# Reshaping an antibody Fv against a carbon storage regulator

The target is the carbon storage regulator from Planctomycetaceae, shown here as a sequence that may be one domain of the protein.

Target: MGWIRKESALLVLSRKTGESLLINDFQVTVGWIRFNKVQLVVSGVGDMLPVKQMLYMNEKIKVTTEIEIVVVNIRDEKVRVGITAPPGTAIQRL

Starting Fv, VH and VL: VH: QVQLQQSGAEVKKPGESLKISCEASGYTSILLNIGWVRQMPGKGLEWMGIINIFFGVSRYSPPFQGQVTITADRSITTAYLEWSSLKASDTAMYYCARMGFSPSSKRDSPWGQGTLVTVSS VL: DIQMTQSPDSLAVSLGERATINCESSQTLYSSRYKKYWLAWYQQKPGQPPKLLISWASNRASGVPDRFSGSGSGTSFTLTISSLQAEDVAVYYCQQFYGNTLTFGQGTRLEIK

Here is the predicted structure of the unmutated complex.
């Protein structure tokens, strides 16, 4: 299951605890969800020091200069994340 | 492209402190992991430890744990290697390198030019 | 810790001939998640810092000539230089990324016969 994002500056996807997105060669996993915050675990494929980052709603994390993830909404044990990335960025639910 | 620039060679006496640096340029990812490698004269490569520059999370090779301190300054994307009290056996070339694998060839894994540290009476 | 043993410690190979360097790990380096091996090869020419040649046991780094190839599986890995050039005189190291420490092999010195 693969996605090619074009036209839109922001792609919004829902994820539950433990679920992941693959963005090019970066993986983003939802570590845990609380009512107003979420832990995102960002790792490059093959990187040995993964980054765990706690984000409140509307907070952002830049994975690269061109790829940004924002916590859009948290509801019903799901987090909606927005992804801003260049055209041609490969995005896939895992 | 990521480039790593290390501080210049050092000549020190036993018991002195020292902090050498590795500045990364051309990189903005939060996954910037910099490893330190020692090479004693005529010897092979020894991994000393690694740090994520932006979050300051580090890991040491056991022989170096407590022997050196690895830190970072994220505002200038620089990693540091520090001794509180140098020994003659610390005489070596010290390299920094971006460590981590990429399944594509797009992400560089550069090494710094090396910092020669000479510790002698 | 994972022990990395290279063989031979040194070798001399004629220009244009094949050079083969082996690296053995004390345990498997296989990543079931990535279905690849946590093994890299480096080249260190005299007076220079090391340079990445191969990652994931067989993936050539950018700018590395096609004469360099990596192979192997499990605990046994090989770096091959298919047609040795003068500029290939160097010490070659393998490094594992499987464990909590990133151990290097002891190095293999390659010279022109």
């Amino acid at each position: 299951m693969g996605w090619i994002r074009k036209e839109s500056a922001l792609l919004v996807l829902s994820r539950k605890t433990g679920e992941s997105l693959l963005i090019n060669d970066f993986q983003v996993t939802v570590g845990w969800i609380r009512f107003n915050k979420v832990q995102l675990v960002v790792s490059g494929v093959g990187d040995m020091l993964p980054v765990k980052q706690m984000l409140y709603m509307n907070e952002k994390i830049k994975v690269t200069t061109e790829i940004e993830i924002v916590v859009v909404n948290i509801r019903d044990e799901k987090v909606r994340v927005g992804i801003t990335a260049p055209p041609g960025t490969a995005i896939q639910r895992l | 492209q990521v480039q790593l620039q290390q501080s210049g060679a050092e000549v020190k006496k036993p018991g002195e402190s020292l902090k050498i640096s590795c500045e990364a340029s051309g990189y903005t990812s939060i996954l910037l992991n910099i490893g330190w490698v020692r090479q004693m004269p005529g010897k092979g490569l020894e991994w000393m430890g690694i740090i994520n520059i932006f979050f300051g999370v580090s890991r040491y090779s056991p022989p170096f744990q407590g022997q050196v301190t690895i830190t970072a300054d994220r505002s200038i994307t620089t990693a540091y290697l520090e001794w509180s009290s140098l020994k003659a056996s610390d005489t070596a070339m010290y390299y920094c390198a971006r460590m981590g694998f990429s399944p594509s060839s797009k992400r560089d894994s550069p090494w710094g030019q090396g910092t020669l540290v000479t510790v002698s009476s | 810790d994972i022990q990395m043993t290279q063989s031979p410690d040194s070798l001399a190979v004629s220009l244009g001939e094949r050079a083969t360097i082996n690296c053995e790990s004390s345990q498997t380096l296989y990543s079931s998640r990535y279905k690849k091996y946590w093994l890299a090869w480096y080249q260190q020419k005299p007076g220079q810092p090391p340079k990445l040649l191969i990652s994931w046991a067989s993936n050539r780094a950018s700018g590395v000539p096609d004469r360099f190839s990596g192979s192997g599986s499990g605990t046994s890995f090989t770096l091959t230089i298919s047609s040795l050039q003068a500029e290939d005189v160097a010490v070659y190291y393998c490094q594992q990324f499987y464990g909590n420490t990133l151990t290097f092999g002891q190095g293999t010195r390659l010279e022109i016969k």

The structures and binding effects described here are plausible, but all of them are computed and none has been measured.

## Trial 1: VH p.Asn52Tyr, p.Gly100Ala and p.Pro103Met

What happens when three VH loop residues all gain bulk at once? Counting sequentially along each chain, Asn52 sits in CDR-H2 and lightly touches the target's Leu49 and Val51. Gly100 and Pro103 are in CDR-H3. Gly100 grazes Gly46 and Asp47, while Pro103 packs against Asp25 and Val45.

Predicted binding is reduced, and the starting design stays as the reference. None of the three new side chains is placed reliably, so the model offers no contacts to explain the loss. Larger side chains may fit poorly here, but the trial can't say which mutation matters.

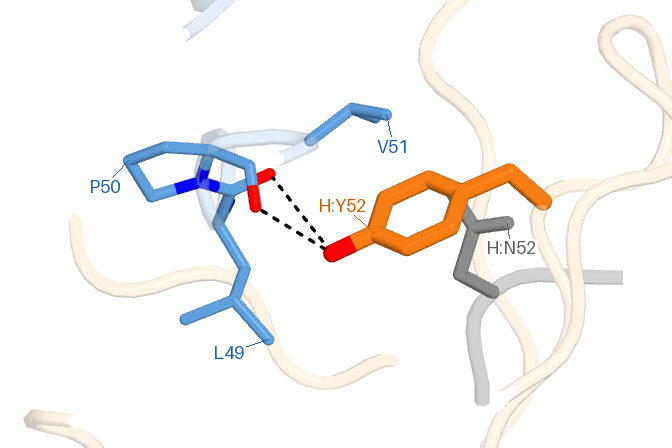
VH p.Asn52Tyr beside the target's Leu49, Pro50 and Val51, with the old side chain in gray, the new one in orange and the target's residues in blue. Dashes in these pictures mark polar contacts in a single prediction; the discussion ignores those that don't recur across predictions.

## Trial 2: VH p.Phe55Ser

Does CDR-H2 need the large aromatic ring of VH Phe55? In the reference it packs against the target's Val51, and Ser would put a small, polar side chain in its place.

Computed binding goes up, and p.Phe55Ser is carried forward in a new reference. Ser55 makes no lasting contact of its own. Nearby, though, VH Trp47 now packs on the target's Met48, and VH Asn52 packs more firmly on Leu49. Perhaps the smaller residue leaves its neighbours room to settle closer.

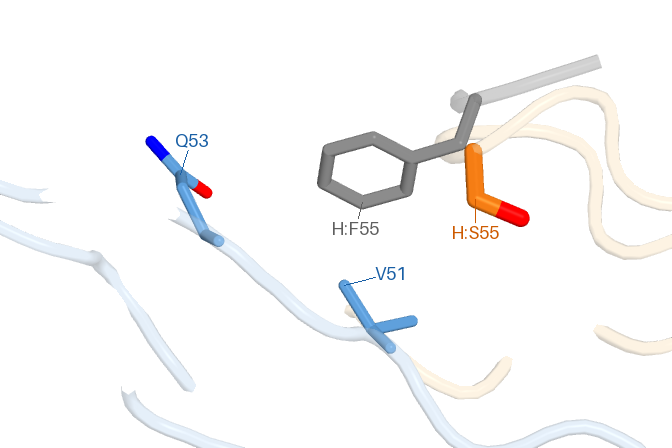
VH p.Phe55Ser, drawn with the target's Val51 and Gln53.

## Trial 3: VH p.Ile30Leu and p.Asn52Trp, with VL p.Tyr34Asn

Can one design take a reshaped CDR-H1 residue, a large aromatic in CDR-H2 and a smaller polar residue in CDR-L1? VH Ile30 packs against the target's Val42, Val51, Ile61 and Val63, and its backbone hydrogen-bonds with that of Val63. VH Asn52 packs on Leu49, and VL Tyr34 lightly meets Gly44.

The design falls far behind in the prediction, so the reference is unchanged. Again the new side chains have no dependable placement. Ile30 has the most contacts to lose, and even a change to Leu, its isomer, alters the shape offered to the target. That makes it a suspect, but the three mutations weren't separated.

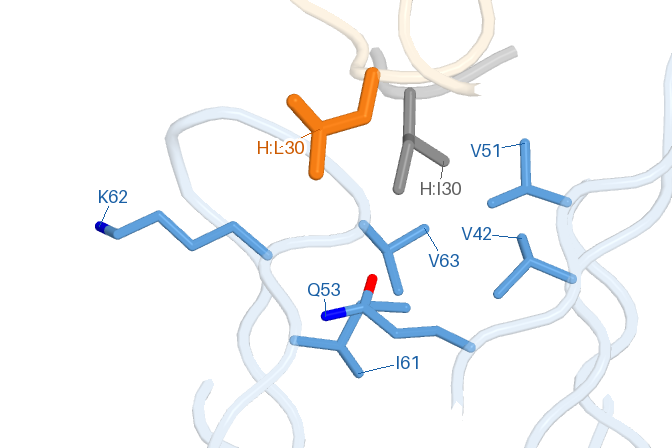
VH p.Ile30Leu, laid onto the earlier design's pose, near the target's Val42, Val51, Gln53, Ile61, Lys62 and Val63.

## Trial 4: VH p.Asn33Gln

Would a slightly longer amide side chain serve CDR-H1 better? VH Asn33 packs on the target's Leu49, and Gln keeps the same chemical group on a longer stem.

Predicted binding is essentially unchanged, and the reference keeps Asn33. Gln33 does reach further: it packs on Asp47 and Leu49, and its side chain hydrogen-bonds to the backbone of Met48 and Leu49. VH Leu31 also gains packing on Val63, while VH Ser29 exchanges packing on Phe26 for a hydrogen bond to the backbone of Val63. The added length probably explains the reach, but the extra contacts bring no clear predicted gain.

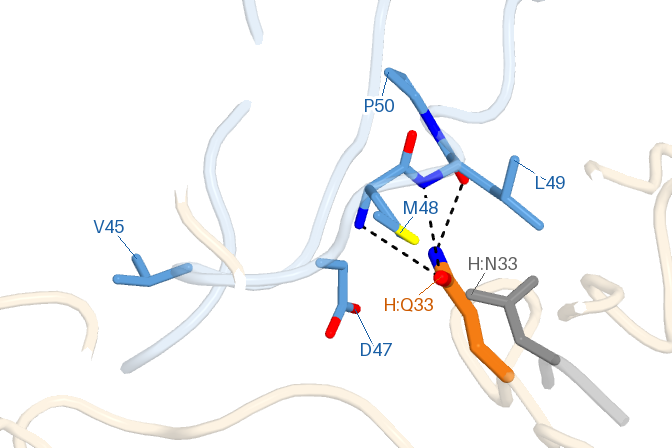
VH p.Asn33Gln, shown with the target's Val45, Asp47, Met48, Leu49 and Pro50.

## Trial 5: VH p.Ser102Gly

How much does one small hydroxyl in CDR-H3 matter? VH Ser102 hydrogen-bonds to the target's Asp25, and Gly has no side chain at all.

The variant comes out behind in the prediction, and Ser102 stays. With Gly102 the hydrogen bond to Asp25 is gone, leaving only a faint touch on Val45. The likely reason is simple: the acidic Asp25 loses a polar partner.

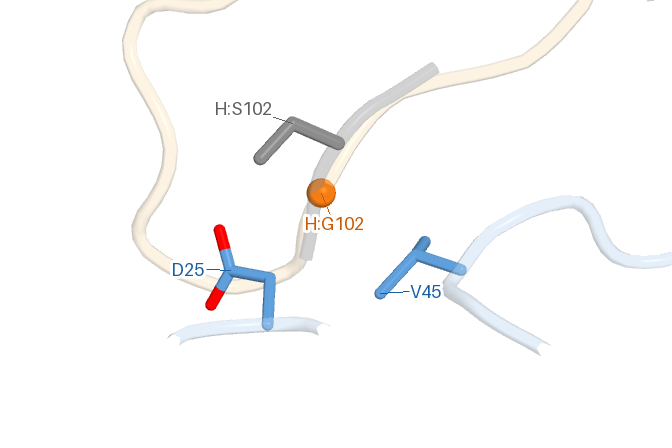
VH p.Ser102Gly near the target's Asp25 and Val45.

## Trial 6: VH p.Val57Ile

Is there space for one more methylene group at the edge of CDR-H2? VH Val57 makes light contact with the target's Leu49, and Ile is the same kind of side chain, slightly larger.

The mutation is predicted to diminish binding, so Val57 remains in the reference. Ile57 touches Leu49 as lightly as Val57 did, and the contacts don't explain the loss.

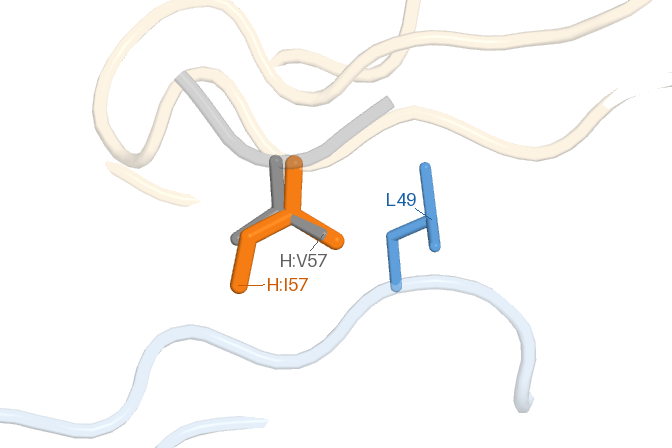
VH p.Val57Ile and the target's Leu49.

## Trial 7: VH p.Asn52Leu

What if the polar residue at VH position 52 becomes a mid-sized nonpolar one? Asn52 packs on the target's Leu49 in the reference.

Predicted binding is improved, and p.Asn52Leu joins p.Phe55Ser in the new reference. Leu52 packs on both Leu49 and Val51, a natural match of nonpolar surfaces that probably contributes to the gain. Elsewhere, VH Arg98 forms a salt bridge with the target's Asp47, and VL Phe97 packs on Gly46 and Met48. VH Ile30 loses its packing on Val42.

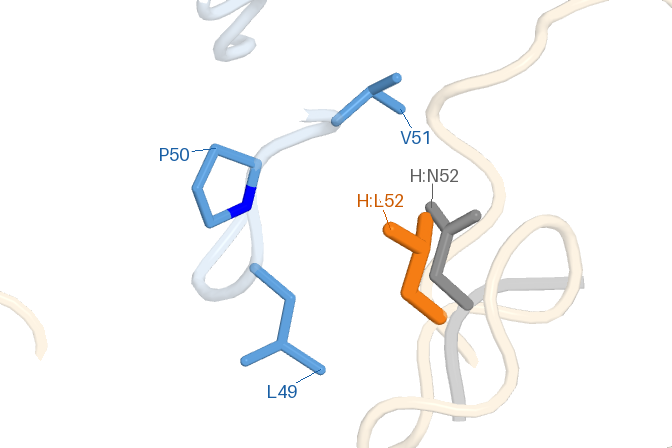
VH p.Asn52Leu facing the target's Leu49, Pro50 and Val51.

## Trial 8: VH p.Asn33Gln, with VL p.Lys36Leu and p.Trp38Phe

Does Gln33 behave differently in this background, alongside two mutations in CDR-L1? VH Asn33 now packs on the target's Leu49 and hydrogen-bonds to its backbone. VL Lys36 has no lasting target contact, and VL Trp38 packs on Gly46.

The combination is predicted to boost binding, and all three mutations are carried into the new reference. Gln33 packs on Asp47 and Leu49 and hydrogen-bonds to the backbone of Met48 and Leu49. Leu36 still makes no lasting contact, and Phe38 only skims Gly46. VL Tyr34 gains a hydrogen bond to Gln27 and VL Trp56 gains packing on Gly46, whereas VL Phe97 and Asn100 both lose their packing on Met48. Gln33's longer reach may help, but the gain belongs to the set, since no single mutation was isolated in this background.

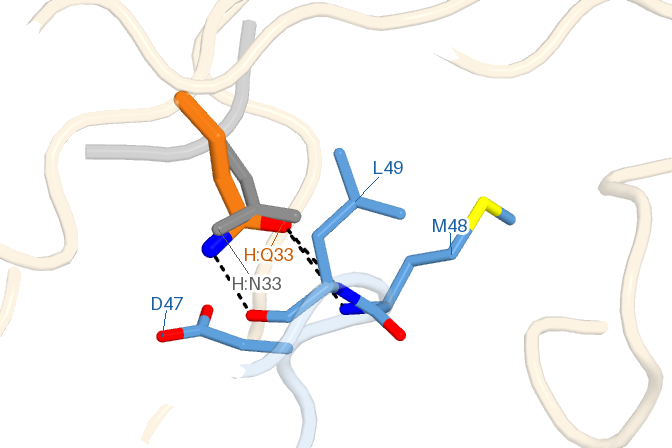
VH p.Asn33Gln with the target's Asp47, Met48 and Leu49.

## Trial 9: VL p.Leu102Ile

Does the exact shape of a nonpolar side chain matter in CDR-L3? VL Leu102 packs on the target's Met48, and Ile has the same atoms branched differently.

Computed binding holds level, and the reference keeps Leu102. Ile102 still packs on Met48, as its similar size and polarity would suggest. Further away, VH Thr28 gains a backbone hydrogen bond with Thr65, and VH Ser104 loses its hydrogen bond to Asp25.

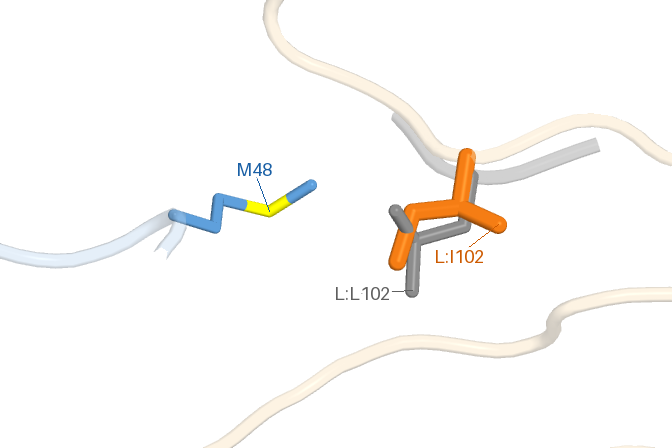
VL p.Leu102Ile against the target's Met48.

## Trial 10: VL p.Trp56His

Can a smaller, more polar ring stand in for Trp in CDR-L2? VL Trp56 packs across the target's Val45 and Gly46.

This one brings a predicted loss, and Trp56 stays. His56 keeps no lasting contact with the target. Two VH hydrogen bonds also disappear, one between the backbones of Phe101 and the target's Gly46, the other from Ser104 to Asp25. His probably has too little nonpolar surface to replace what Trp covered.

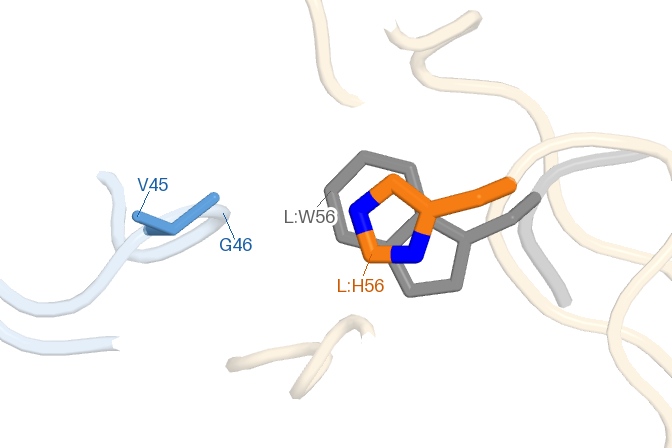
VL p.Trp56His by the target's Val45 and Gly46.

## Trial 11: VH p.Asp108Glu

Does lengthening an acidic side chain in CDR-H3 change anything? VH Asp108 has no lasting contact with the target, and Glu carries the same charge.

Binding is predicted to stay about where it was, so Asp108 remains. Glu108 makes no lasting contact either, which fits the flat result. The one gain is a backbone hydrogen bond between VH Thr28 and the target's Thr65.

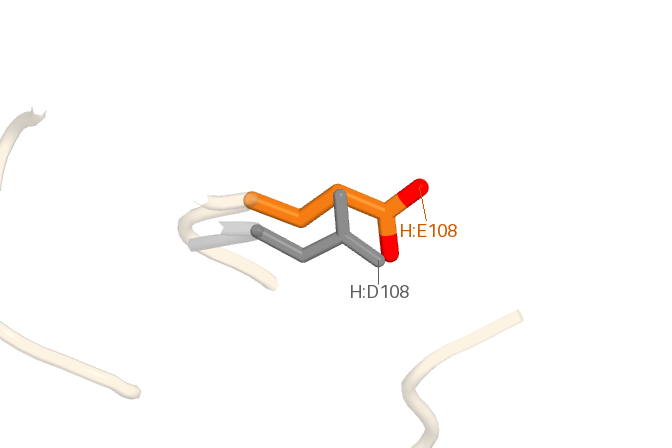
VH p.Asp108Glu, with no target residue close enough to be drawn.

## Trial 12: VH p.Gln33Trp, p.Ile50Phe and p.Lys106Thr

Could larger aromatics in CDR-H1 and CDR-H2 cover more of the target, with a shorter residue in CDR-H3? VH Gln33 packs on the target's Asp47 and Leu49 and hydrogen-bonds to the backbone of Met48 and Leu49. VH Ile50 packs on Met48 and Leu49, and VH Lys106 lightly touches Asn24.

Computed binding goes down sharply, and none of the three is kept. Trp33 still packs on Asp47 and Leu49 but loses both hydrogen bonds, Phe50 keeps only Met48, and Thr106 has no lasting contact. Around them, VH Ile30 loses Val63 but gains a backbone hydrogen bond with Lys62, VH Leu31 loses Ser43, and VH Trp47 loses Met48. The added bulk may push neighbours out of place, though the share of each mutation is unknown.

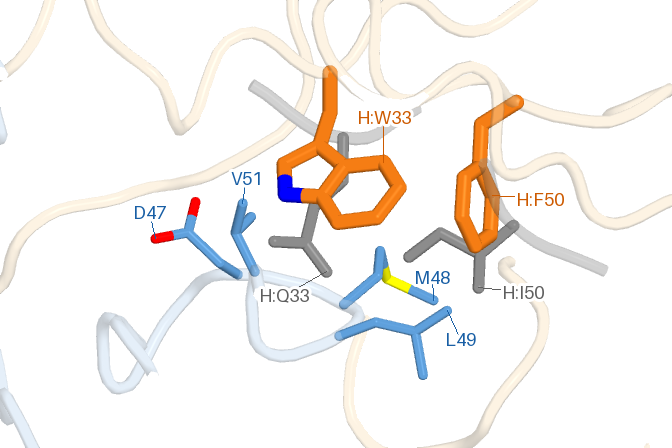
VH p.Gln33Trp and p.Ile50Phe around the target's Asp47, Met48, Leu49 and Val51.

## Trial 13: VL p.Tyr34Leu

Does CDR-L1 need the hydroxyl and ring of VL Tyr34? Tyr34 hydrogen-bonds to the target's Gln27 and packs on Val45, and Leu can only do the second.

There is no real change in predicted binding, and the reference keeps Tyr34. Leu34 holds on to Val45 and loses Gln27. VH Pro103 also stops packing on Asp25, and VL Phe97 on Gly46. Nonpolar contact with Val45 may be enough at this position.

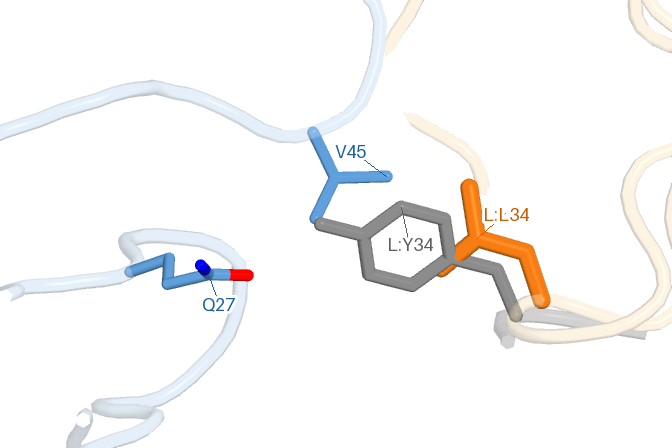
VL p.Tyr34Leu between the target's Gln27 and Val45.

## Trial 14: VL p.Leu102Arg

What if VL position 102 becomes long and positively charged? Leu102 packs on the target's Met48.

The prediction puts the two designs about even, and Leu102 stays. Arg102 also packs on Met48, perhaps through the nonpolar part of its long side chain. VH Thr28 again gains a backbone hydrogen bond with Thr65.

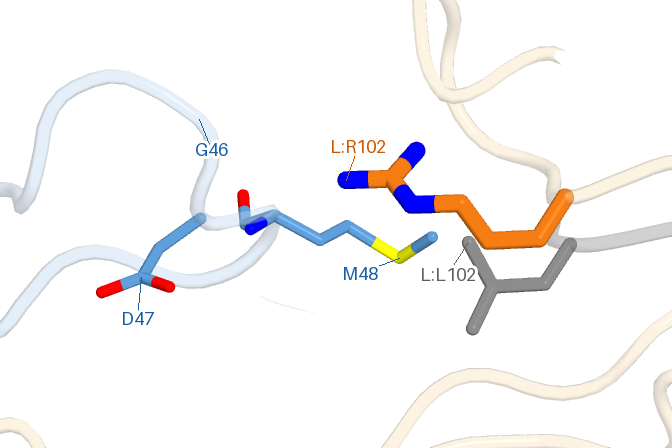
VL p.Leu102Arg near the target's Gly46, Asp47 and Met48.

## Trial 15: VL p.Gly99Ile

Can a bare spot in CDR-L3 usefully carry a nonpolar side chain? VL Gly99 barely meets the target's Met48.

Predicted binding doesn't move appreciably, and Gly99 remains. Ile99 has no lasting target contact, so its extra nonpolar surface goes unused. The backbone hydrogen bond between VH Phe101 and the target's Gly46 is lost, without a clear predicted cost.

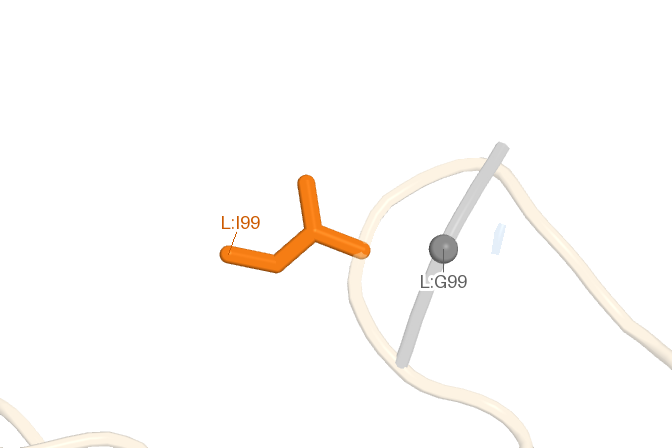
VL p.Gly99Ile, with the old binder laid onto the new pose and no target residue close enough to be drawn.

## Trial 16: VL p.Phe38Leu

Is an aromatic ring needed at VL position 38, or will any nonpolar side chain do? Phe38 only skims the target's Gly46.

Leu38 comes out behind in the prediction, so Phe38 stays. The light touch on Gly46 disappears. So do three VH contacts: the backbone hydrogen bond between Phe101 and Gly46, Pro103's packing on Asp25, and Ser104's hydrogen bond to Asp25. The ring may matter more for supporting the neighbouring loops than for its own contact.

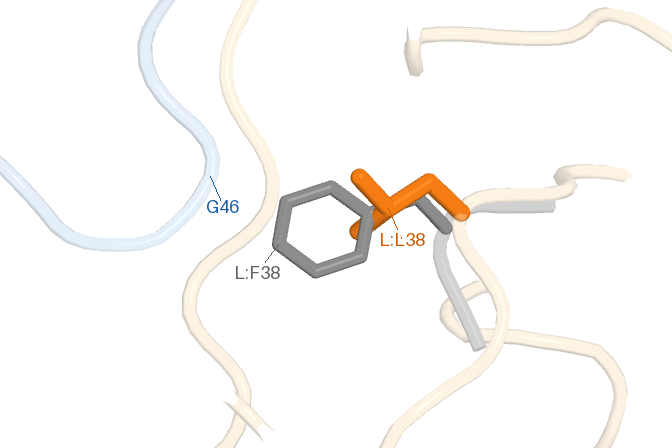
VL p.Phe38Leu and the target's Gly46.

## Trial 17: VL p.Arg33Trp

Can a large aromatic replace a charged residue in CDR-L1? VL Arg33 hydrogen-bonds to the target's Gln27.

Computed binding is much the same, and Arg33 is retained. Trp33 keeps a hydrogen bond to Gln27 and adds packing on Leu94, while VH Thr28 gains its backbone hydrogen bond with Thr65. Either residue can partner Gln27, which may be why so little changes.

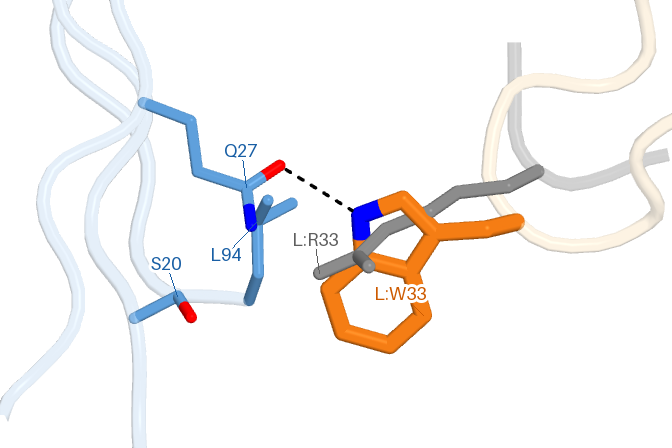
VL p.Arg33Trp with the target's Ser20, Gln27 and Leu94.

## The best design

The reference set in trial 8 is the overall best, and its predicted binding is far better than that of the starting design. It carries VH p.Asn33Gln, p.Asn52Leu and p.Phe55Ser, with VL p.Lys36Leu and p.Trp38Phe.

Final Fv, VH and VL: VH: QVQLQQSGAEVKKPGESLKISCEASGYTSILLQIGWVRQMPGKGLEWMGIILIFSGVSRYSPPFQGQVTITADRSITTAYLEWSSLKASDTAMYYCARMGFSPSSKRDSPWGQGTLVTVSS VL: DIQMTQSPDSLAVSLGERATINCESSQTLYSSRYKLYFLAWYQQKPGQPPKLLISWASNRASGVPDRFSGSGSGTSFTLTISSLQAEDVAVYYCQQFYGNTLTFGQGTRLEIK

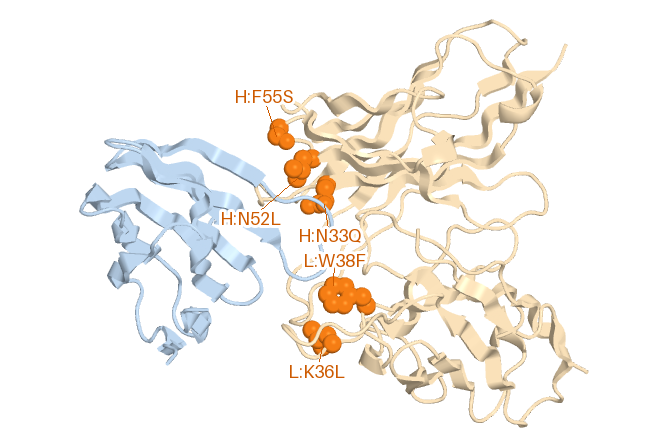
The whole final complex, with the target in pale blue, the binder in pale orange and the side chains that differ from the start as orange spheres.

## What this target wants from a binder

The predictions favor a snug nonpolar VH surface over the target's Met48, Leu49 and Val51. At VH position 52, mid-sized Leu does better than Asn, while Tyr and Trp appear only in combinations that lose. Small Ser is preferred to Phe at position 55, and Val to Ile at 57, for reasons the contacts leave open. At position 33, Gln reaches the backbone of Met48 and Leu49, although alone it made no clear difference. Ile30 and Ile50 make broad nonpolar contacts and are best left alone, as the designs that changed them, always with other mutations, fell far behind.

Around the acidic Asp25 and Asp47, polar and positively charged residues suit CDR-H3. Ser102 earns its place by comparison with Gly. Arg98 and Arg107 form salt bridges in the final model, but neither was varied.

On the VL side, Trp56 should stay large and aromatic to cover Val45 and Gly46, and position 38 favors Phe over Leu. Positions 33, 34 and 102 are more forgiving: Trp, Leu, and either Ile or Arg, respectively, change little there. The main things to avoid are extra bulk in the tightly packed VH loops, loss of the polar partner to Asp25, and loss of the aromatic rings at VL positions 38 and 56.